# Fitting a minibinder to an oxidoreductase

How does a small protein grip a surface that mixes greasy side chains with charges of both signs? This site on an oxidoreductase from Pseudomonadota poses that problem: nonpolar groups favor burial, while charged groups need water or a suitable partner. Every structure and binding effect described here is predicted by computation, not measured.

Target sequence: MRATRVPPPDGDTMARTTIHWGVLGAAAIATQRTMPALQLAPSATLMALASRDLAKGQAAAQALGIPKVYASYDALLDDPEIDAVYVPLPNQLHFEWSVRALEAGKHVLCEKPLCLTADQVQQLCEVRDRTGKHIEEGFGFRNHPQWARFDELLAADAIGPVRAAHATLAKQFLDPKDVRNDPNAGGGALYDLGSYAVSACNLVFKRPPLRVVAALEYDPVFRIDRVSSALLDYGDAHAALTVATQAGPDGWGTHQQLSVLGGHGWLRFDFPYAQARPTACHIEVGDHTSVGYFPNQSLEFEPVNQYVLQVERFSRLLLGQAVPSWPIEDALGTLRTIEALFASSRSGGWVALPTGG

Starting binder, 78 residues: MDERELSEVFRELIEDQGREAANEFKIKVDDAVKDGDNEEAMRVVRDFASKVKDPDLKERVLRVMKEAIEEGALISDI

The predicted pose of the binder on its target:
Amino acid sequence: MRATRVPPPDGDTMARTTIHWGVLGAAAIATQRTMPALQLAPSATLMALASRDLAKGQAAAQALGIPKVYASYDALLDDPEIDAVYVPLPNQLHFEWSVRALEAGKHVLCEKPLCLTADQVQQLCEVRDRTGKHIEEGFGFRNHPQWARFDELLAADAIGPVRAAHATLAKQFLDPKDVRNDPNAGGGALYDLGSYAVSACNLVFKRPPLRVVAALEYDPVFRIDRVSSALLDYGDAHAALTVATQAGPDGWGTHQQLSVLGGHGWLRFDFPYAQARPTACHIEVGDHTSVGYFPNQSLEFEPVNQYVLQVERFSRLLLGQAVPSWPIEDALGTLRTIEALFASSRSGGWVALPTGG
Amino acid sequence: MDERELSEVFRELIEDQGREAANEFKIKVDDAVKDGDNEEAMRVVRDFASKVKDPDLKERVLRVMKEAIEEGALISDI
């Protein structure tokens, strides 16, 4: 045996076990939620941060222990050590930077809303298919274990065939400077809150609606819809929803609910959508023997961090593990529904959704 | 921190200072938190608390808002 050859240590020749993440911008949602979540997720390594305000980016990177800081998004996208990027940019920049990241060979987790229009989502699907990279919309709520449990209840015929759903989401946004009050930035109740409610209804029925009808109440100063109610027709079933940016709890409060009626039972989520912080929640289940409010079952869910679950699951998907994926076609269905709701409000009648591509 | 406690403090601020002043306070805190500037957010809280007439409410505002800011509970993901 020659004295100059030493076998490599075990592990030095193995593929790495984490996804290397970059973040495009130091927005508060990123620094307070997703970046800490990336640090907690075992399958993720938070490697890089890009900020056009370099001093802000350096401060955030120092506070969070991020090894690489870039002064431009393109510089981060050029880094061959980065596998995936998180896009927390202003809404109007989501499409452009998701496209540029995919074209740079990066997987993408883009904050909601994925795009401002259904046409932009369609184009993003084409870029995803051309590049072969993964992209998901940052709807953290879909990662909460209550939704997997809901699917199990449906598969077990716990409430029979789904006949109806009712979705409510209300939170007050009063600041004139808030993008949620800017009609040119994808503001208003249907875009900001309706995206959750419509997405959840489409998850309940496993498809987008065939047609919709809506009543929208506009803020006379902000010129956004501030209270919006709708019926969604799925053919053999329907949903109703109400979303509002100027109704419900005062201050920082949020009102949310989702109820589902089946052929021989019902269920109700008490906390179906976004959580400001990990919070215990329930699915109440009742069959036809229930009298009024009385469920036969209360399914309890311990507090979980939806942001950690989101980045860990997506990272595992990127590592090739057998985990659920949520294709951005779901965002296409949601935005087509929202666009049809606006059209219905203008026409005063039912509006059919496009039936395909 | 209990989200009911945050909501109760806000309701009491409306009663003590009026709805317009309470909403202006919320907007200023949210702006500072959105920028990631927790020190500025606490300066806004202390300034507003100095105007609160009920000393028990003043102490609750300072405690509850500090806790909410530190926990990141005021960042909206909606």

The binder's helices gather around target Trp252, and its tail reaches past target Arg33 toward Leu193 and Tyr196. Each step mutates the current lead, the best binder so far.

## The helical face and the tail

What follows from changing phenylalanine 10 to histidine, lysine 26 to tyrosine and isoleucine 75 to aspartate? The variant is predicted to bind far worse, with no reliable pose. Phe10 and Lys26 had rested against target Gly251 and Trp252, and Ile75 against target Ala28, Ile29 and Gln32. Making two nonpolar contacts polar may be costly, but the three mutations cannot be separated.

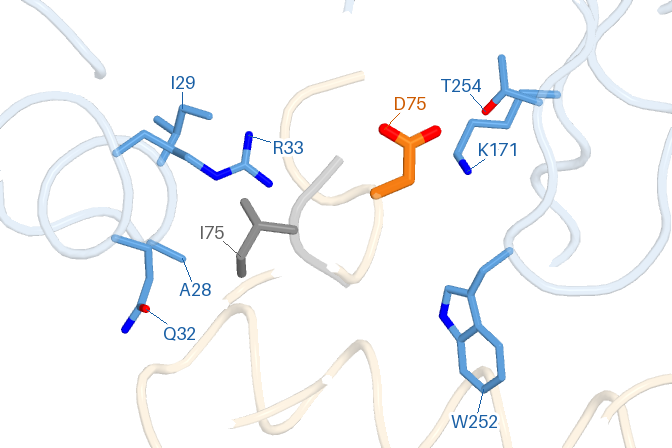
Isoleucine 75 to aspartate, overlaid on the starting pose near target Ala28, Ile29, Gln32 and Arg33, with the old side chain gray, the new one orange and target residues blue. The close-ups each come from a single predicted structure, whose polar contacts are dashed; the discussion ignores those that don't recur across predictions.

What about reversing a charge, aspartate 31 to arginine? This design is predicted to bind better and becomes the current lead. Asp31 paired with target Lys177 but sat near the like charge of target Asp175. Arginine swaps those relationships, forming a salt bridge with Asp175 and lying against Lys177 despite their shared charge. Its long, flexible chain probably makes this the better compromise.

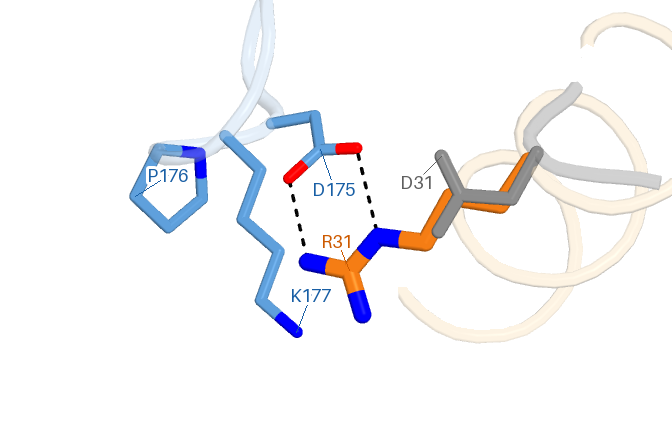
Aspartate 31 to arginine beside target Asp175, Pro176 and Lys177.

Suppose we change leucine 6 to valine, serine 76 to valine and isoleucine 78 to phenylalanine? Predicted binding is about the same, so the lead stays. Val6 still touches target Trp252, Val76 adds target Arg180, and Phe78 extends to target Lys171 and Thr254. Binder Ile75, however, leaves target Ala28 and Ile29, so gains and losses may cancel.

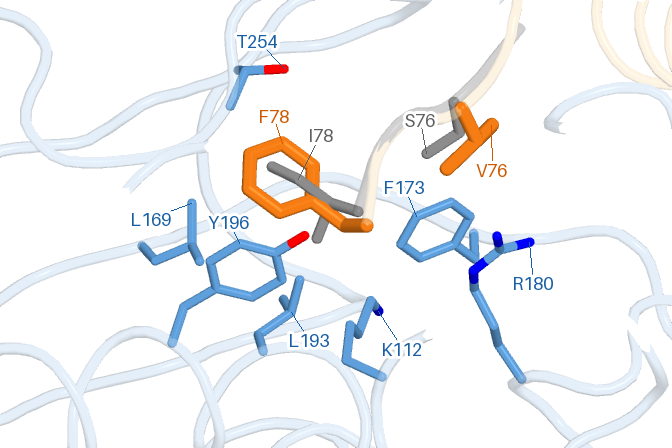
Isoleucine 78 to phenylalanine and serine 76 to valine among target Leu169, Phe173, Arg180, Leu193 and Tyr196.

How does isoleucine 27 to arginine fare? It is predicted to bind worse. Ile27 lay against target Leu174 and Asp175; arginine keeps only the Asp175 contact, without forming a salt bridge. Binder Asp77 also loses a hydrogen bond to the backbone of target Ala276. A nearby acid is apparently not reason enough to replace a nonpolar contact with a charge.

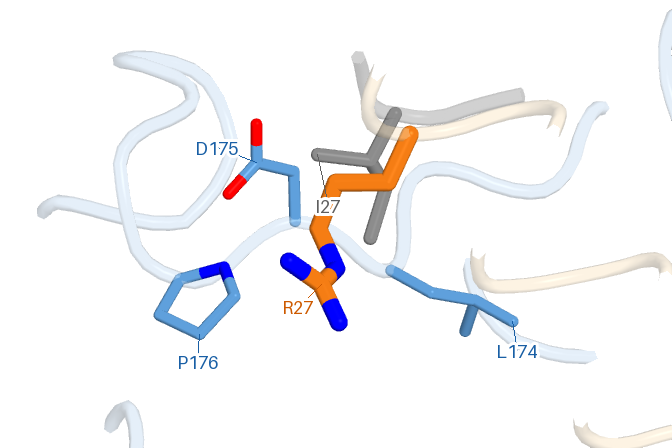
Isoleucine 27 to arginine beside target Leu174, Asp175 and Pro176.

And leucine 6 to asparagine, alanine 73 to methionine and isoleucine 78 to proline? Together they are expected to bind worse. Met73 reaches target Arg277, but Asn6 lets go of target Trp252. Pro78 keeps target Leu193 and Tyr196 while losing Leu169, Ala274 and the backbone hydrogen bond to Arg180. Reduced nonpolar burial at either end of the binder could be responsible.

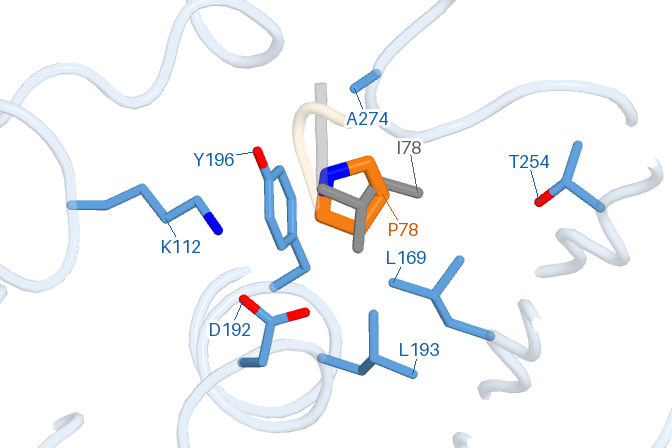
Isoleucine 78 to proline among target Leu169, Leu193, Tyr196 and Ala274.

What does serine 76 to isoleucine do alone? Predicted binding hardly moves. Like valine before it, isoleucine keeps target Phe173 and adds Arg180, while contacts slip elsewhere, including binder Ile75 with target Ala28. Extra nonpolar bulk here seems to bring no net benefit.

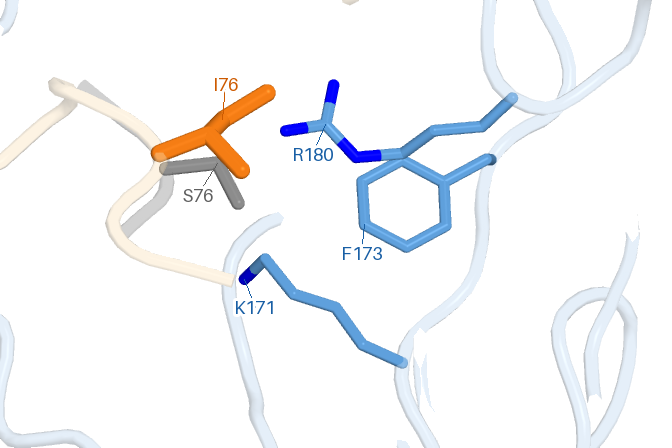
Serine 76 to isoleucine near target Lys171, Phe173 and Arg180.

## Around the target's Trp252 and Asp175 loops

What if we combine phenylalanine 10 to leucine, arginine 31 to methionine and lysine 34 to glutamate? The variant is predicted to bind far worse, and its placement is uncertain. Leucine lacks the ring that lay across target Asp250, Gly251 and Trp252, and methionine cannot form a salt bridge with target Asp175. Lys34 only grazed the target, making the other two likelier, though unproven, causes.

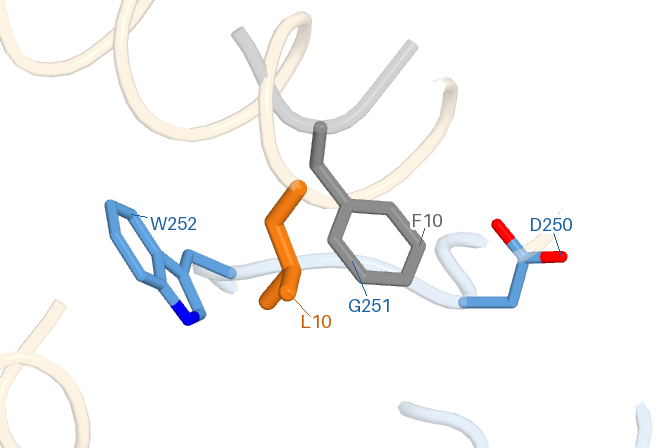
Phenylalanine 10 to leucine beside target Asp250, Gly251 and Trp252.

How about aspartate 2 to tyrosine, methionine 65 to tyrosine and glutamate 71 to glutamine? The prediction is essentially unchanged. Tyr65 takes over methionine's contact with target Trp252, Tyr2 finds no lasting partner, and neutral Gln71 gives up the salt bridge to target Arg277. That bridge appears dispensable, perhaps because water competes well for it.

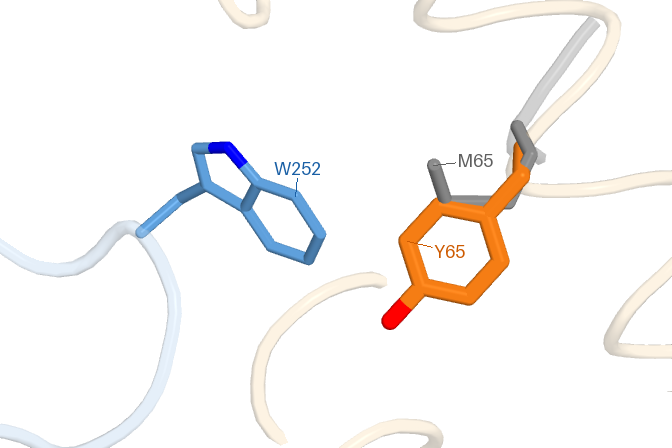
Methionine 65 to tyrosine beside target Trp252.

What comes of aspartate 2 to alanine, aspartate 30 to valine and arginine 31 to lysine? This combination is predicted to bind worse. Position 2 had little contact to lose. Val30 touches target Trp252 but cannot hydrogen-bond to it, and Lys31, though still positive, has no steady hold on target Asp175. Either loss could matter, and lysine does not reproduce arginine's contacts here.

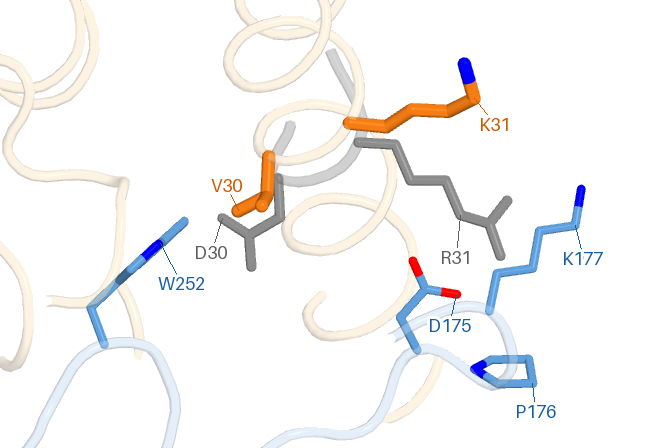
Arginine 31 to lysine and aspartate 30 to valine near target Asp175, Lys177 and Trp252.

Where do isoleucine 14 to tryptophan, isoleucine 27 to leucine and arginine 31 to tryptophan take us? The design is expected to bind far worse, and no trustworthy pose emerges. Ile14 had touched target Asp250, and Ile27 target Leu174 and Asp175. The large rings may crowd these loops, and Arg31's salt bridge is necessarily gone, but the cause remains unresolved.

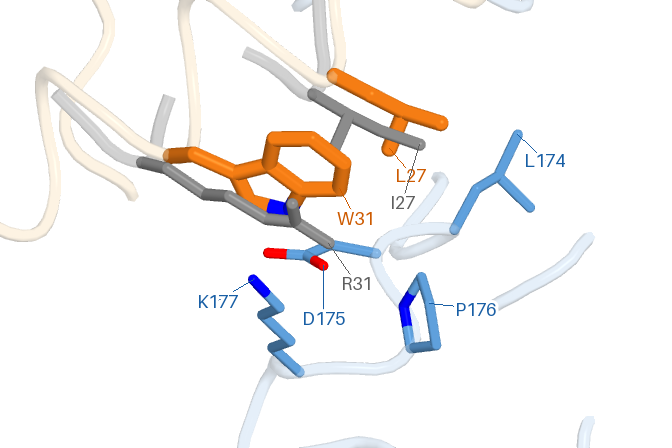
Arginine 31 to tryptophan and isoleucine 27 to leucine beside target Leu174, Asp175 and Lys177.

Does valine 33 to leucine make a difference? Predicted binding stays about level. Both side chains only brush target Ala28, so the added carbon finds little new surface to cover.

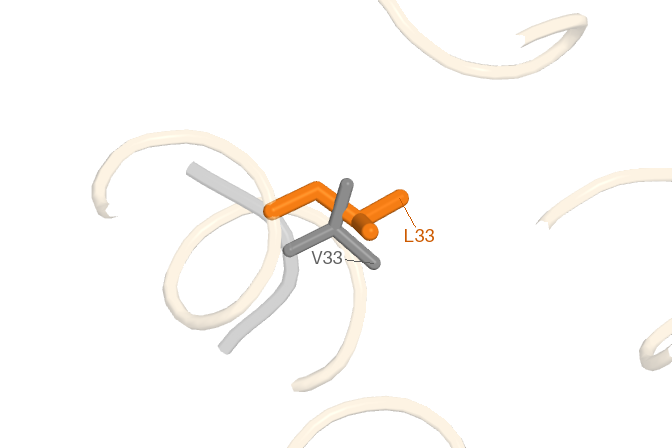
Valine 33 to leucine, with no target residue near enough to be drawn.

What happens with arginine 19 to leucine? The mutant is predicted to bind worse. Arg19 formed a salt bridge with target Asp250, whereas leucine makes no stable contact, and binder Ile14 loses touch with Asp250 too. This charge pair may help seat the neighboring helix against the loop.

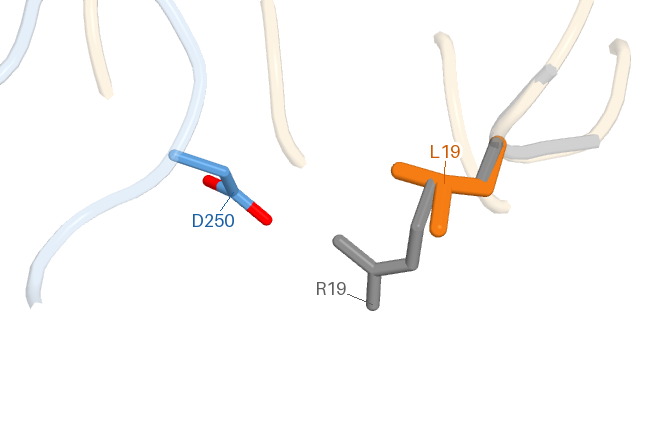
Arginine 19 to leucine near target Asp250.

And aspartate 30 to serine? There is no clear change in predicted binding. Serine gives up some packing on target Trp252 but retains the hydrogen bond, while binder Lys26 gains bonds to the backbone of target Gln172 and Gly251. A small polar group seems sufficient at position 30, even without a charge.

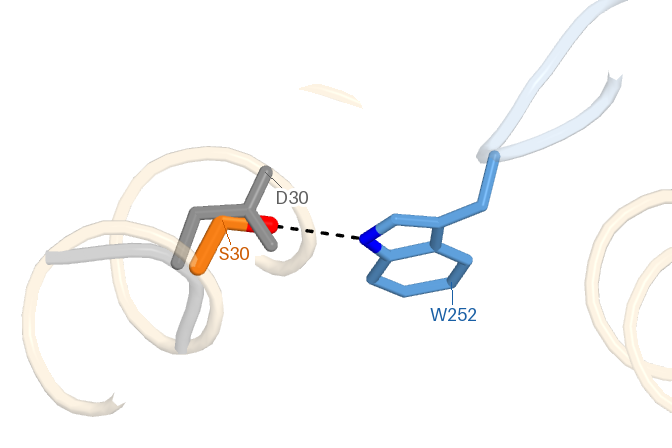
Aspartate 30 to serine beside target Trp252.

## The tail and the surrounding helices

What of isoleucine 14 to asparagine, lysine 26 to tyrosine and isoleucine 75 to arginine? The result is predicted to bind far worse. Tyr26 adds contact with target Leu174 and a hydrogen bond to the backbone of Gly251, and Arg75 keeps isoleucine's neighbors. But Asn14 and binder Phe10 both leave target Asp250, and binder Leu6 leaves target Trp252. A loosened first helix may be the cost, as may the positive charge now against target Arg33.

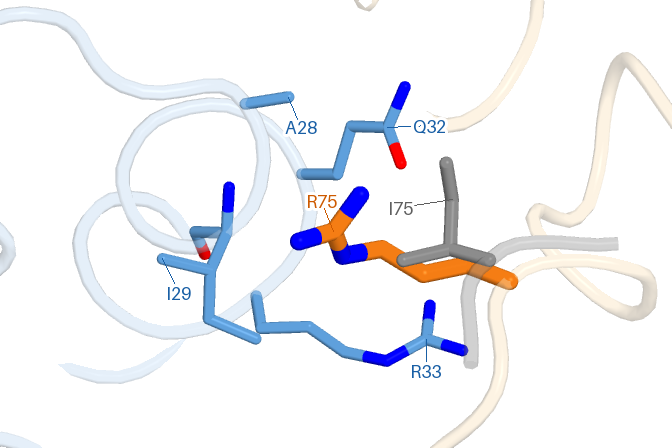
Isoleucine 75 to arginine among target Ala28, Ile29, Gln32 and Arg33.

Suppose valine 33 to leucine returns, with lysine 34 to aspartate and serine 76 to asparagine? This design is predicted to bind better and becomes the current lead. Asn76 keeps target Phe173 and adds Lys171, while Leu33 and Asp34 merely skim target Ala28. Leu33 did little alone, which points toward the other mutations or their combination. The contacts explain the gain poorly, especially as binder Met1 and Glu71 lose their links to target Arg277.

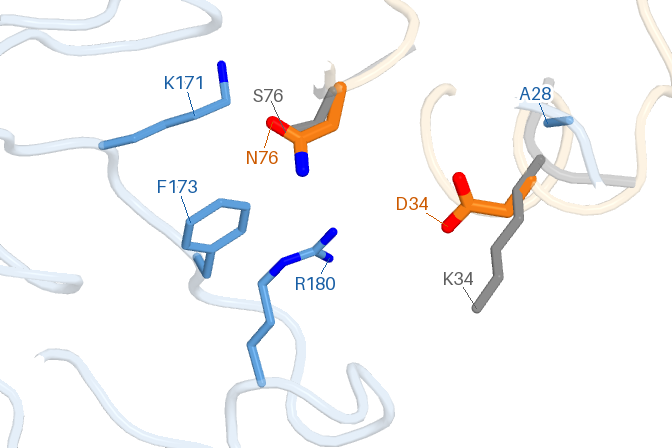
Serine 76 to asparagine and lysine 34 to aspartate, with target Ala28, Lys171, Phe173 and Arg180.

How does the binder respond to lysine 26 to tryptophan, glycine 72 to tyrosine and asparagine 76 to tyrosine? It is predicted to bind far worse, with no dependable pose. Lys26 lay against target Trp252, Gly72's backbone bonded to target Arg33, and Asn76 touched target Lys171 and Phe173. Three rings may overfill these spaces, and losing glycine may restrict the tail's turn.

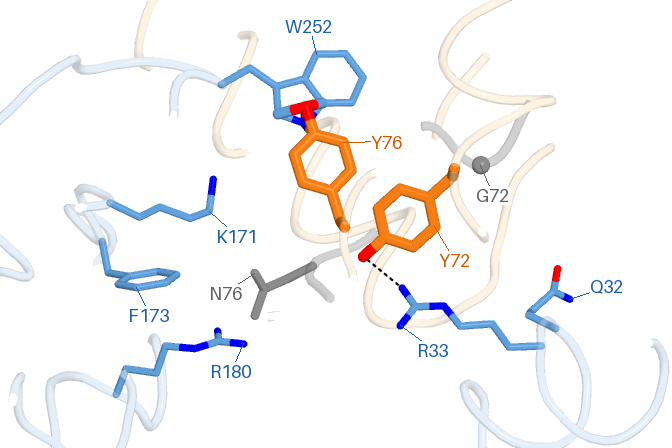
Asparagine 76 to tyrosine and glycine 72 to tyrosine, with target Gln32, Arg33, Lys171 and Phe173.

Does phenylalanine 48 to methionine matter? The prediction is much the same. Neither side chain, in the binder's third helix, holds a contact with the target, and the fold presumably tolerates this nonpolar exchange.

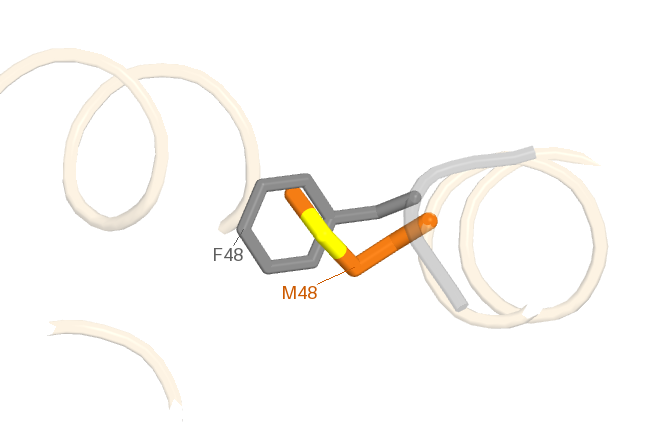
Phenylalanine 48 to methionine, with no target residue close enough to show.

## The whole interface

The best design carries aspartate 31 to arginine, valine 33 to leucine, lysine 34 to aspartate and serine 76 to asparagine. It is predicted to bind far better than the start, with a confidently modelled interface.

Final binder: MDERELSEVFRELIEDQGREAANEFKIKVDRALDDGDNEEAMRVVRDFASKVKDPDLKERVLRVMKEAIEEGALINDI

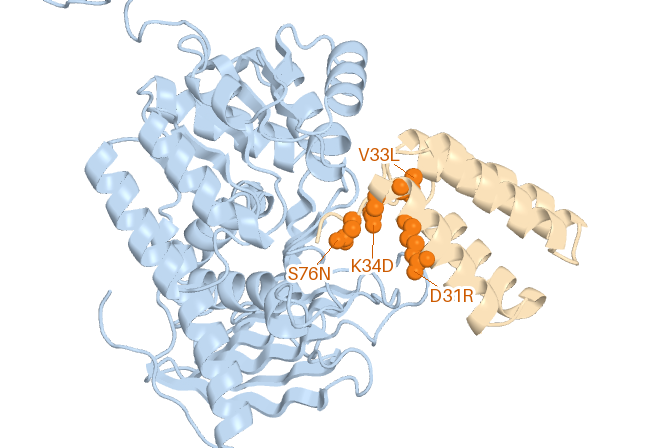
The final complex, with the target pale blue, the binder pale orange and side chains that differ from the start as orange spheres.

So what does this target want? The predictions favor surrounding its Trp252 with largely nonpolar packing from binder Leu6, Phe10, Val29, Met65, Leu74 and the stem of Lys26, plus a hydrogen-bonding side chain at position 30. They favor arginines at binder positions 19 and 31, facing target Asp250 and Asp175, and isoleucine at 27 against target Leu174.

In the binder's tail, the favored arrangement has Gly72 and Ile75 beside target Arg33, and Asn76 against target Lys171 and Phe173. Binder Asp77, never varied, pairs with target Arg33 and Tyr307, and a sizeable nonpolar residue at 78 meets target Leu169, Leu193 and Tyr196.

The predictions argue against removing either arginine or putting arginine at 27. Less certainly, because the mutations came in groups, they discourage replacing Phe10 or Ile14, charging position 75, placing proline at 78, or crowding the interface with several large rings.